# Tuning a nanobody against an mRNA interferase

The starting design is a nanobody whose three binding loops, CDR1 to CDR3, rest on the helices, strands and loops of a bacterial mRNA interferase from the Terrabacteria group.

Target sequence: MRRGEIRWADLDPGRGAESNKRRPAVIVSNDGANTTAARLGRGVITVVPVTSNIDRVYPFQVLLPSATTGLAHDSKAQAEQVRSIAGERVGSLIGTVTGVQLAALDEALRLHLAL

Starting nanobody: QVQLVESGGGLVQAGGSLRLSCAASGRTFLLQVMGWFRQAPGKEREIVGAIIAVGGSTYYADSVRGRVTISRDYAQNTVYLQMNSLKPEDTAVYYCAASYVYRRGRGYLPDKYTYWGQGTQVTVSS

This is the structural model for those sequences.
């Protein structure tokens, strides 16, 4: 798995009768960390969740059209919801953001994190 | 801060074509949407079309659908409006506009755009 890949991710643990919530997510951790987590079968991967709710898209979010990303619906990456998850929670590949989309996501993260 | 500068306006005969350019500068990588508006004398400013800044999805007003194309050059930070089959009623000042916020289904409203160019005159003679 590589930075800029869109993968299914288990972002919420299930509770009792609740089903597990799988959402698309963009991998944003560096590839050194990604390679280590994949090789060891453990560790953490940093992701930006993706939602198909694109009613509003703010500067700390990036629109991800289905036609260029392999997503089922036009979606957005929510950089304000960046999070670390266990590498085991990272699932199958959906697609990869374009270079322009990844650059926009980098700037969304910088904006939100005040870097 | 984003600055928008339109160019390419002028006089053209009915049935002709014209390509407008909008050069964007400043913090352009945060823009979510760019659009083209026009204002004829005595009328309110109206949408011509808009483009999603990343991924390139487009919207066009019904009055111009099939006759215009919006495209973007990411390397030059420039948005184009290609207009074909021009009619005298297309005579207007054309404005480039941009926003940091995309609102689905609301991109036709001028008040959803924060940054505006100074406009370029397009005149279509019969």
């Amino acid at each position: 798995m590589r930075r800029g890949e869109i993968r299914w991710a288990d972002l919420d643990p299930g509770r009792g009768a609740e089903s597990n919530k799988r959402r698309p997510a963009v991998i944003v951790s560096n590839d050194g960390a990604n390679t280590t987590a994949a090789r060891l079968g453990r560790g953490v991967i940093t992701v930006v969740p993706v939602t198909s709710n694109i009613d509003r898209v703010y500067p700390f979010q990036v629109l991800l059209p289905s036609a260029t990303t392999g997503l089922a619906h036009d979606s957005k990456a929510q950089a304000e919801q960046v999070r670390s998850i266990a590498g085991e929670r990272v699932g199958s590949l959906i697609g990869t953001v374009t270079g322009v989309q990844l650059a926009a996501l980098d700037e969304a993260l910088r904006l939100h994190l005040a870097l | 801060q984003v600055q928008l500068v339109e160019s390419g306006g002028g006089l053209v005969q009915a049935g002709g074509s014209l390509r407008l350019s909008c050069a964007a500068s400043g913090r352009t990588f945060l823009l979510q949407v760019m659009g083209w508006f026009r204002q004829a004398p005595g009328k309110e400013r109206e949408i011509v079309g808009a483009i999603i800044a990343v991924g390139g999805s487009t919207y066009y007003a019904d009055s111009v659908r099939g006759r215009v194309t919006i495209s973007r050059d990411y390397a030059q930070n420039t948005v184009y409006l290609q207009m074909n089959s021009l009619k005298p009623e297309d005579t207007a000042v054309y404005y480039c506009a941009a926003s940091y916020v995309y609102r689905r289904g609301r991109g036709y409203l001028p008040d959803k755009y924060t940054y505006w160019g100074q406009g370029t005159q397009v005149t279509v003679s019969s």

Residues are numbered sequentially along each chain, not by an antibody scheme. Every structure and binding effect here is computed rather than measured.

In CDR1, F29 and L30 lean on the target helix bearing E107 and L111, while Q32 hydrogen-bonds to the target backbone at Y58 and Q61. In CDR2, I52 and V54 meet target L63 and Q101, and framework residue Y74 touches target V100. CDR3 follows the target loop from I54 to P59.

Each round mutates the nanobody and compares it with the template, the best design so far.

## Round 1: R103E

What is the predicted consequence of R103E for binding?

Result: Greatly enhanced binding is predicted, and the variant becomes the template. In CDR3, R103 holds a positive charge close to target R56. Glutamate keeps the packing and forms a salt bridge, so relief from repulsion probably contributes. Binder F29, L30 and V101 also gain contacts.

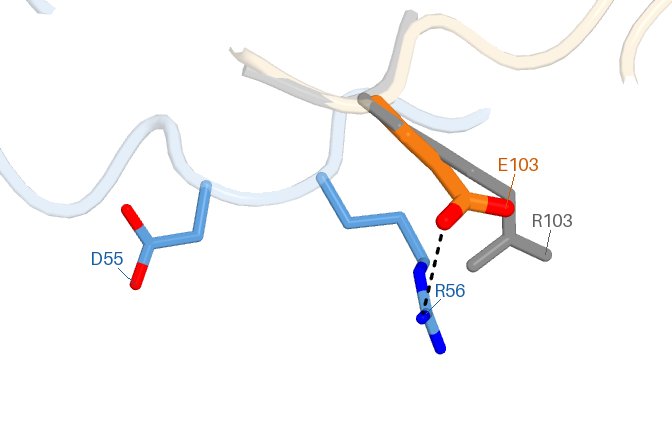
R103E beside target D55 and R56, with the old side chain gray, the new one orange and target residues blue. Here and below, any dashes link polar atoms that lie close in one sampled model; the text counts only contacts that most of the models share.

## Round 2: F29L

Is a colleague right to expect that F29L weakens binding?

Result: No, the variant is predicted to bind far more strongly and is the new template. This CDR1 phenylalanine lies against target A103, A104 and E107, and leucine retains A103 and E107. The contacts alone don't explain the gain, though a smaller side chain may fit the helix more comfortably.

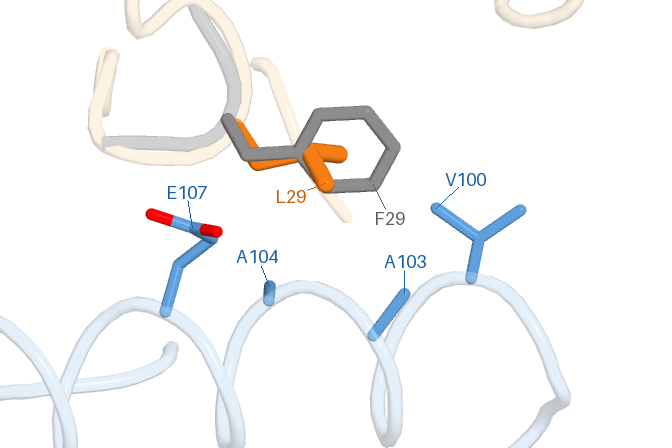
F29L with target V100, A103, A104 and E107.

## Round 3: L29F/V54I/Y100S

Does L29F/V54I/Y100S raise binding?

Result: It doesn't; predicted binding falls sharply, and the template stays. Binder F29 misses target A103, and S100 hardly reaches target P59, where tyrosine packs. Binder I54 adds a contact with target A104, but binder R27 loses a salt bridge to target E107. Undoing round 2 plausibly hurts, although the three effects cannot be separated.

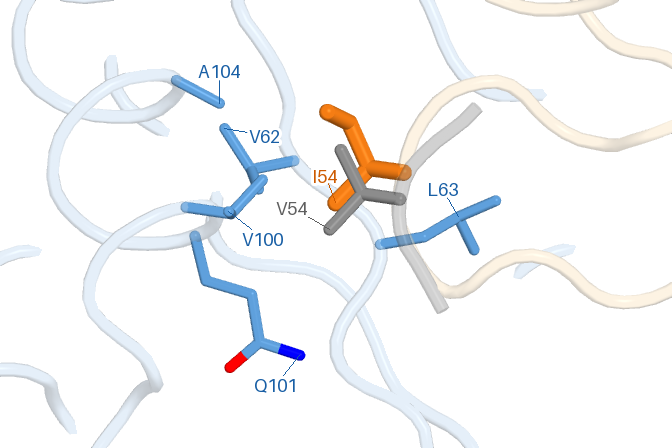
V54I with target V62, L63, V100, Q101 and A104.

## Round 4: I52L

Does I52L reduce affinity for the target?

Result: No, computed affinity seems steady, and the mutation is not kept. Both isomers pack from CDR2 onto target L63, suggesting that this greasy contact tolerates either shape.

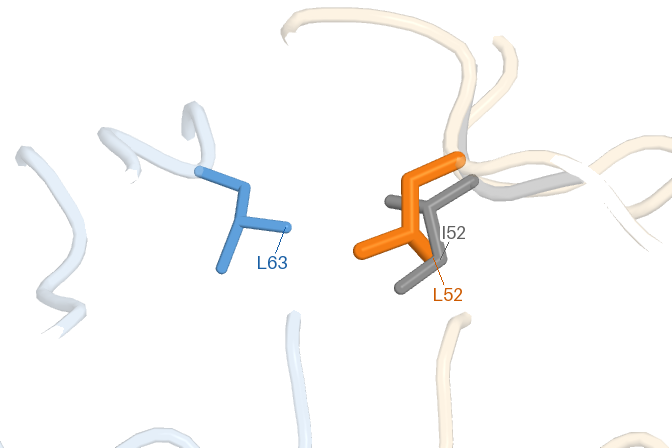
I52L next to target L63.

## Round 5: L30F/G55S/R104K

Is L30F/G55S/R104K a stronger binder than the template, or a weaker one?

Result: A much weaker one in the prediction, so it is dropped. In the template, L30 rests on target P59, E107 and L111, G55 grazes target P65, and R104 pairs with target D55. The variant cannot be placed reliably, so its contacts offer no explanation.

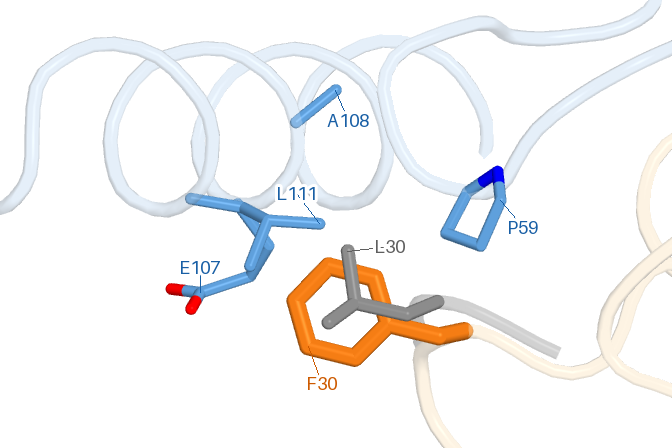
L30F with target P59, E107, A108 and L111.

## Round 6: R104V

Does R104V bind more tightly or more loosely than the template?

Result: More loosely, according to the model, and the arginine stays. Valine preserves this CDR3 position's packing on target I54 and D55 and its backbone hydrogen bond to D55. It cannot form the salt bridge with D55, which is the likely cost.

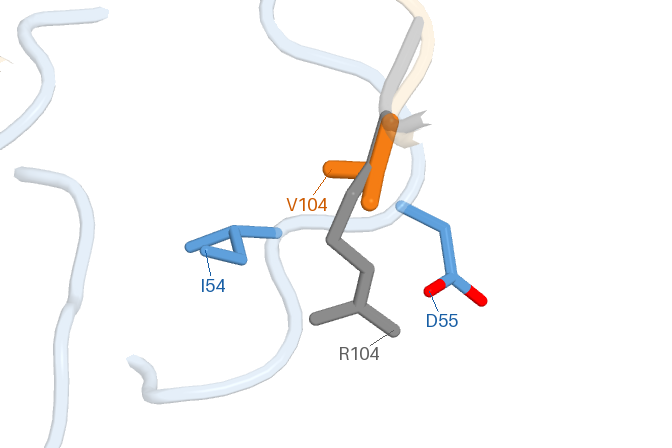
R104V beside target I54 and D55.

## Round 7: I52L/V54A/Y100M

What does I52L/V54A/Y100M do to binding?

Result: Predicted binding improves, and all three mutations enter the template. Binder L52 keeps target L63, and M100 takes over the packing on target P59. Binder A54 still touches target Q101 and adds a backbone hydrogen bond to it, perhaps because a smaller residue can approach more closely. Binder V101 gains target P59, while E103 loses its salt bridge. I52L alone was neutral, which points toward the other mutations without singling out either.

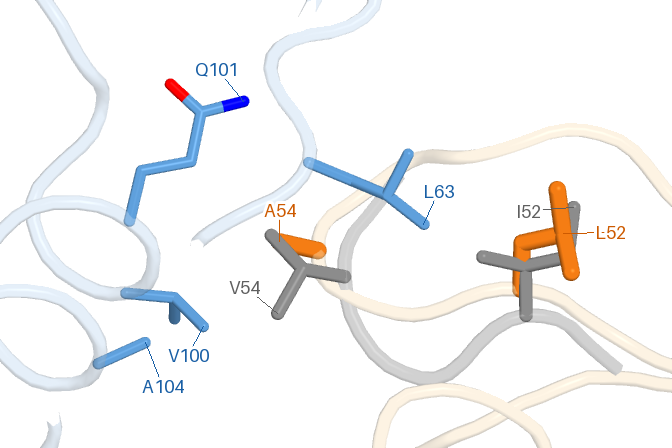
V54A and I52L with target L63, V100, Q101 and A104.

## Round 8: V101Y

Is it true that V101Y binds more poorly than the template?

Result: No, predicted binding is comparable, and the template is unchanged. In CDR3, valine touches target R56 and P59. Tyrosine hydrogen-bonds to R56 and trades P59 for target Y58, an apparently even exchange.

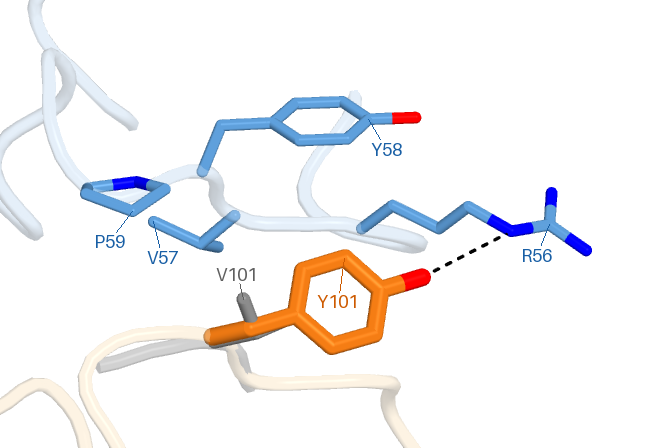
V101Y with target R56, V57, Y58 and P59.

## Round 9: R27N/A54L/V101N

Does R27N/A54L/V101N strengthen binding?

Result: It doesn't; the model weakens it greatly, and the variant is discarded. In CDR1, neutral N27 gives up the salt bridge to target E107. Binder L54 only brushes the target, without alanine's backbone bond to Q101, and binder N101 keeps target P59 but loses R56. Any of these could contribute.

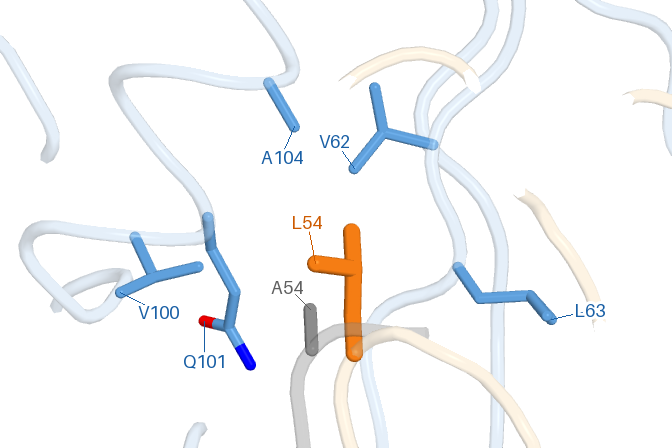
A54L with target V62, L63, V100, Q101 and A104.

## Round 10: L30D/G55Y/Y102G

Does L30D/G55Y/Y102G lower affinity?

Result: Yes, predicted affinity drops steeply, and the template stands. No dependable binding position emerges, so explanations are tentative. Binder D30 would bring a negative charge near target E107, Y55 adds bulk near target P65, and G102 removes the ring that lies on target V57.

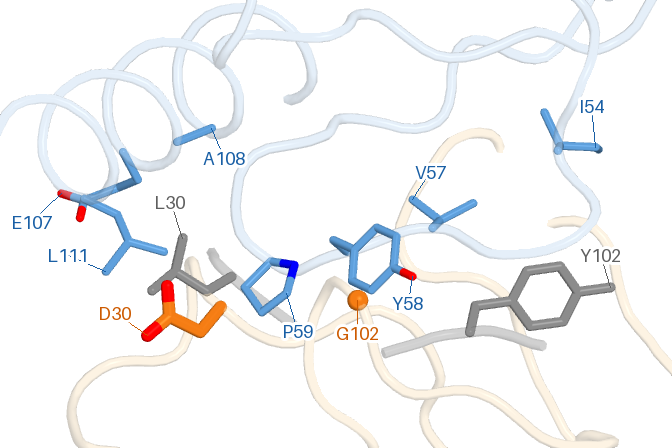
Y102G and L30D, laid onto the template's pose, with target V57, Y58, P59, E107 and L111.

## Round 11: L30I

Which better describes L30I, a stronger binder or a weaker one?

Result: A far weaker one, as modelled, so leucine stays. Leucine packs against target E107 and L111, whereas isoleucine scarcely reaches them. Branching closer to the backbone probably spoils the fit, although the same pair of isomers is interchangeable at binder position 52. Binder A54 also loses its hydrogen bond to target Q101.

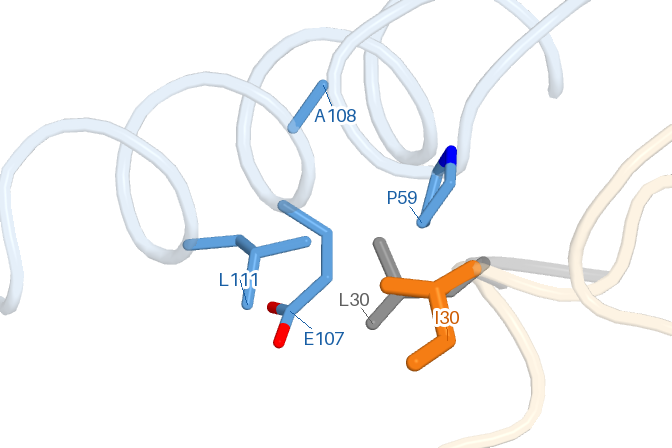
L30I with target P59, E107, A108 and L111.

## Round 12: R27K/A54T/Y102S

Would you expect R27K/A54T/Y102S to bind more tightly or more loosely?

Result: Much more loosely in the prediction, and it is set aside. Binder K27 is positive yet makes no lasting contact with target E107. Binder S102 keeps the backbone bond to target V57 but loses the packing. Binder T54 retains the bond to target Q101 and adds one to the backbone of L63, which apparently cannot compensate.

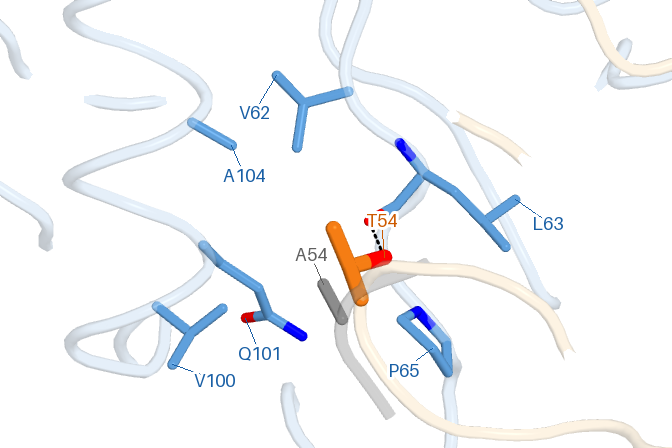
A54T with target V62, L63, P65, V100, Q101 and A104.

## Round 13: R27K/Y102F/R104G

How does R27K/Y102F/R104G affect binding?

Result: Predicted binding is greatly reduced, and the template remains. Binder F102 preserves tyrosine's contacts with target V57. However, K27 again misses target E107, and G104 keeps only its backbone bond to target D55. The lost salt bridges are likely causes, though neither is isolated here.

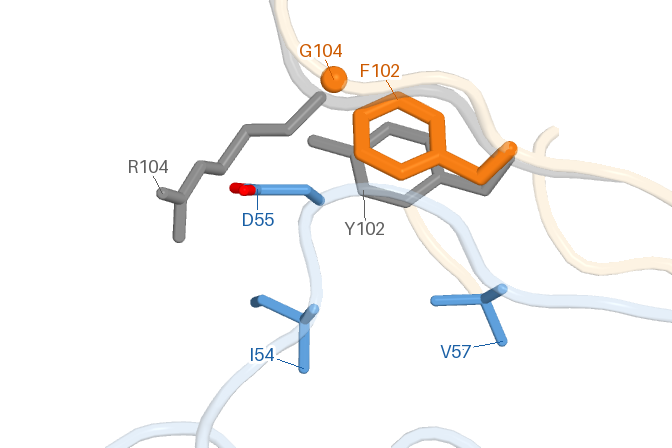
Y102F and R104G with target I54, D55 and V57.

## Round 14: G56L

Would a colleague be right that G56L loosens binding?

Result: No, computed binding is about the same, and glycine stays. Where this CDR2 glycine skims target P65, leucine packs on target L63, P65 and D74. Meanwhile binder A54 loses its hydrogen bond, and V101 and R104 each lose a contact, so gains and losses may cancel.

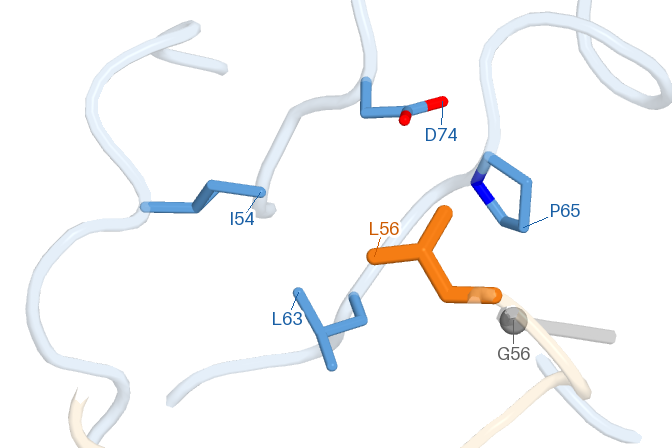
G56L with target I54, L63, P65 and D74.

## Round 15: R27G

Does R27G improve binding?

Result: It doesn't; predicted binding falls a long way, and the mutation is rejected. Glycine removes the salt bridge to target E107, and binder A54 loses its bond to target Q101. This single mutation implicates R27 directly, though added loop flexibility could also matter.

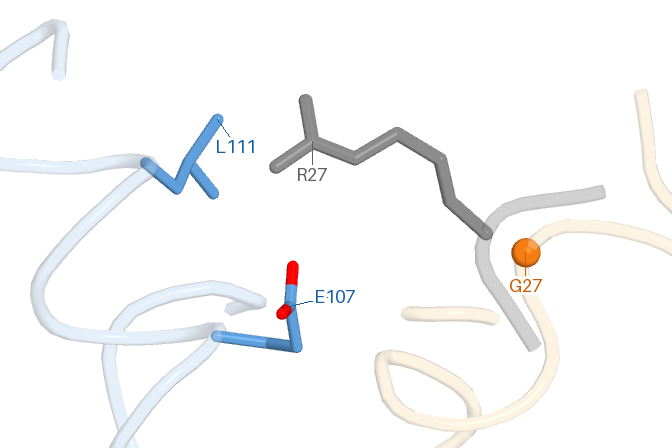
R27G near target E107 and L111.

## Round 16: R27M

Does R27M decrease affinity?

Result: Yes, predicted affinity decreases greatly, and the template holds. Methionine is long but uncharged and makes no stable contact with the target. Since lysine also misses target E107, arginine's reach and charged guanidinium group probably matter together.

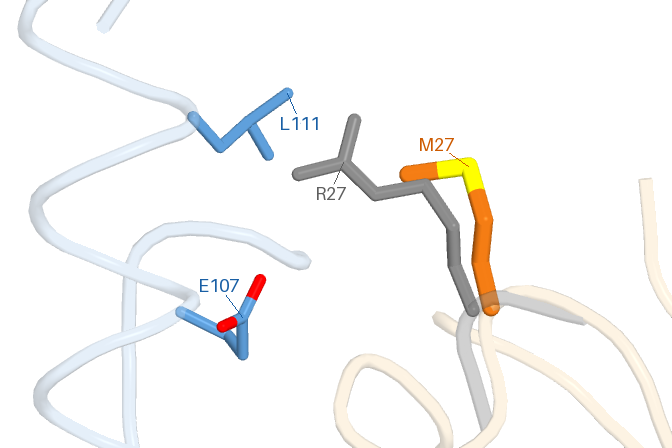
R27M near target E107 and L111.

## What this target wants

The best design comes from round 7 and carries F29L, I52L, V54A, Y100M and R103E. Its interface is modelled with confidence, and it is predicted to bind far better than the start.

Final nanobody: QVQLVESGGGLVQAGGSLRLSCAASGRTLLLQVMGWFRQAPGKEREIVGAILAAGGSTYYADSVRGRVTISRDYAQNTVYLQMNSLKPEDTAVYYCAASMVYERGRGYLPDKYTYWGQGTQVTVSS

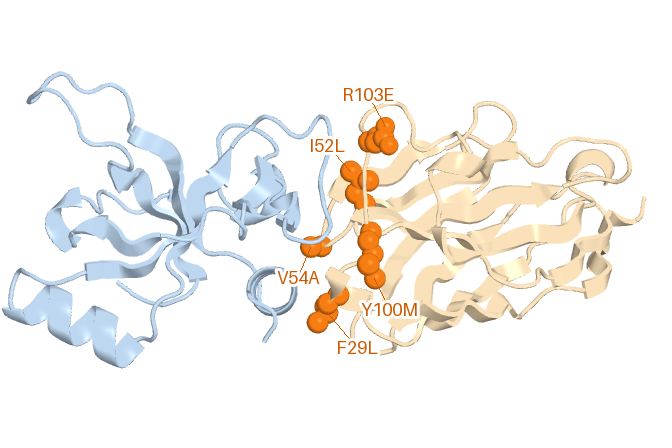
The final complex, with the target pale blue, the binder pale orange and side chains that differ from the start as orange spheres.

The predictions favor complementary charges: binder R27 facing target E107, R104 facing target D55, and E103 beside target R56. That last salt bridge comes and goes, so avoiding a positive charge there may matter most.

Against the target helix, they favor leucine at binder positions 29 and 30. Position 52 accepts leucine or isoleucine on target L63. Small A54 by target Q101 and hydrophobic M100 on target P59 are favored as part of a combination. Binder position 101 takes valine or tyrosine, and a ring at 102 preserves packing on target V57. Binder Q32 and Y74 also line the interface but are untested.

The predictions argue against replacing binder R27 or R104, restoring R103 or F29, and putting isoleucine at position 30. Extra contacts alone, as with G56L, bring no expected gain.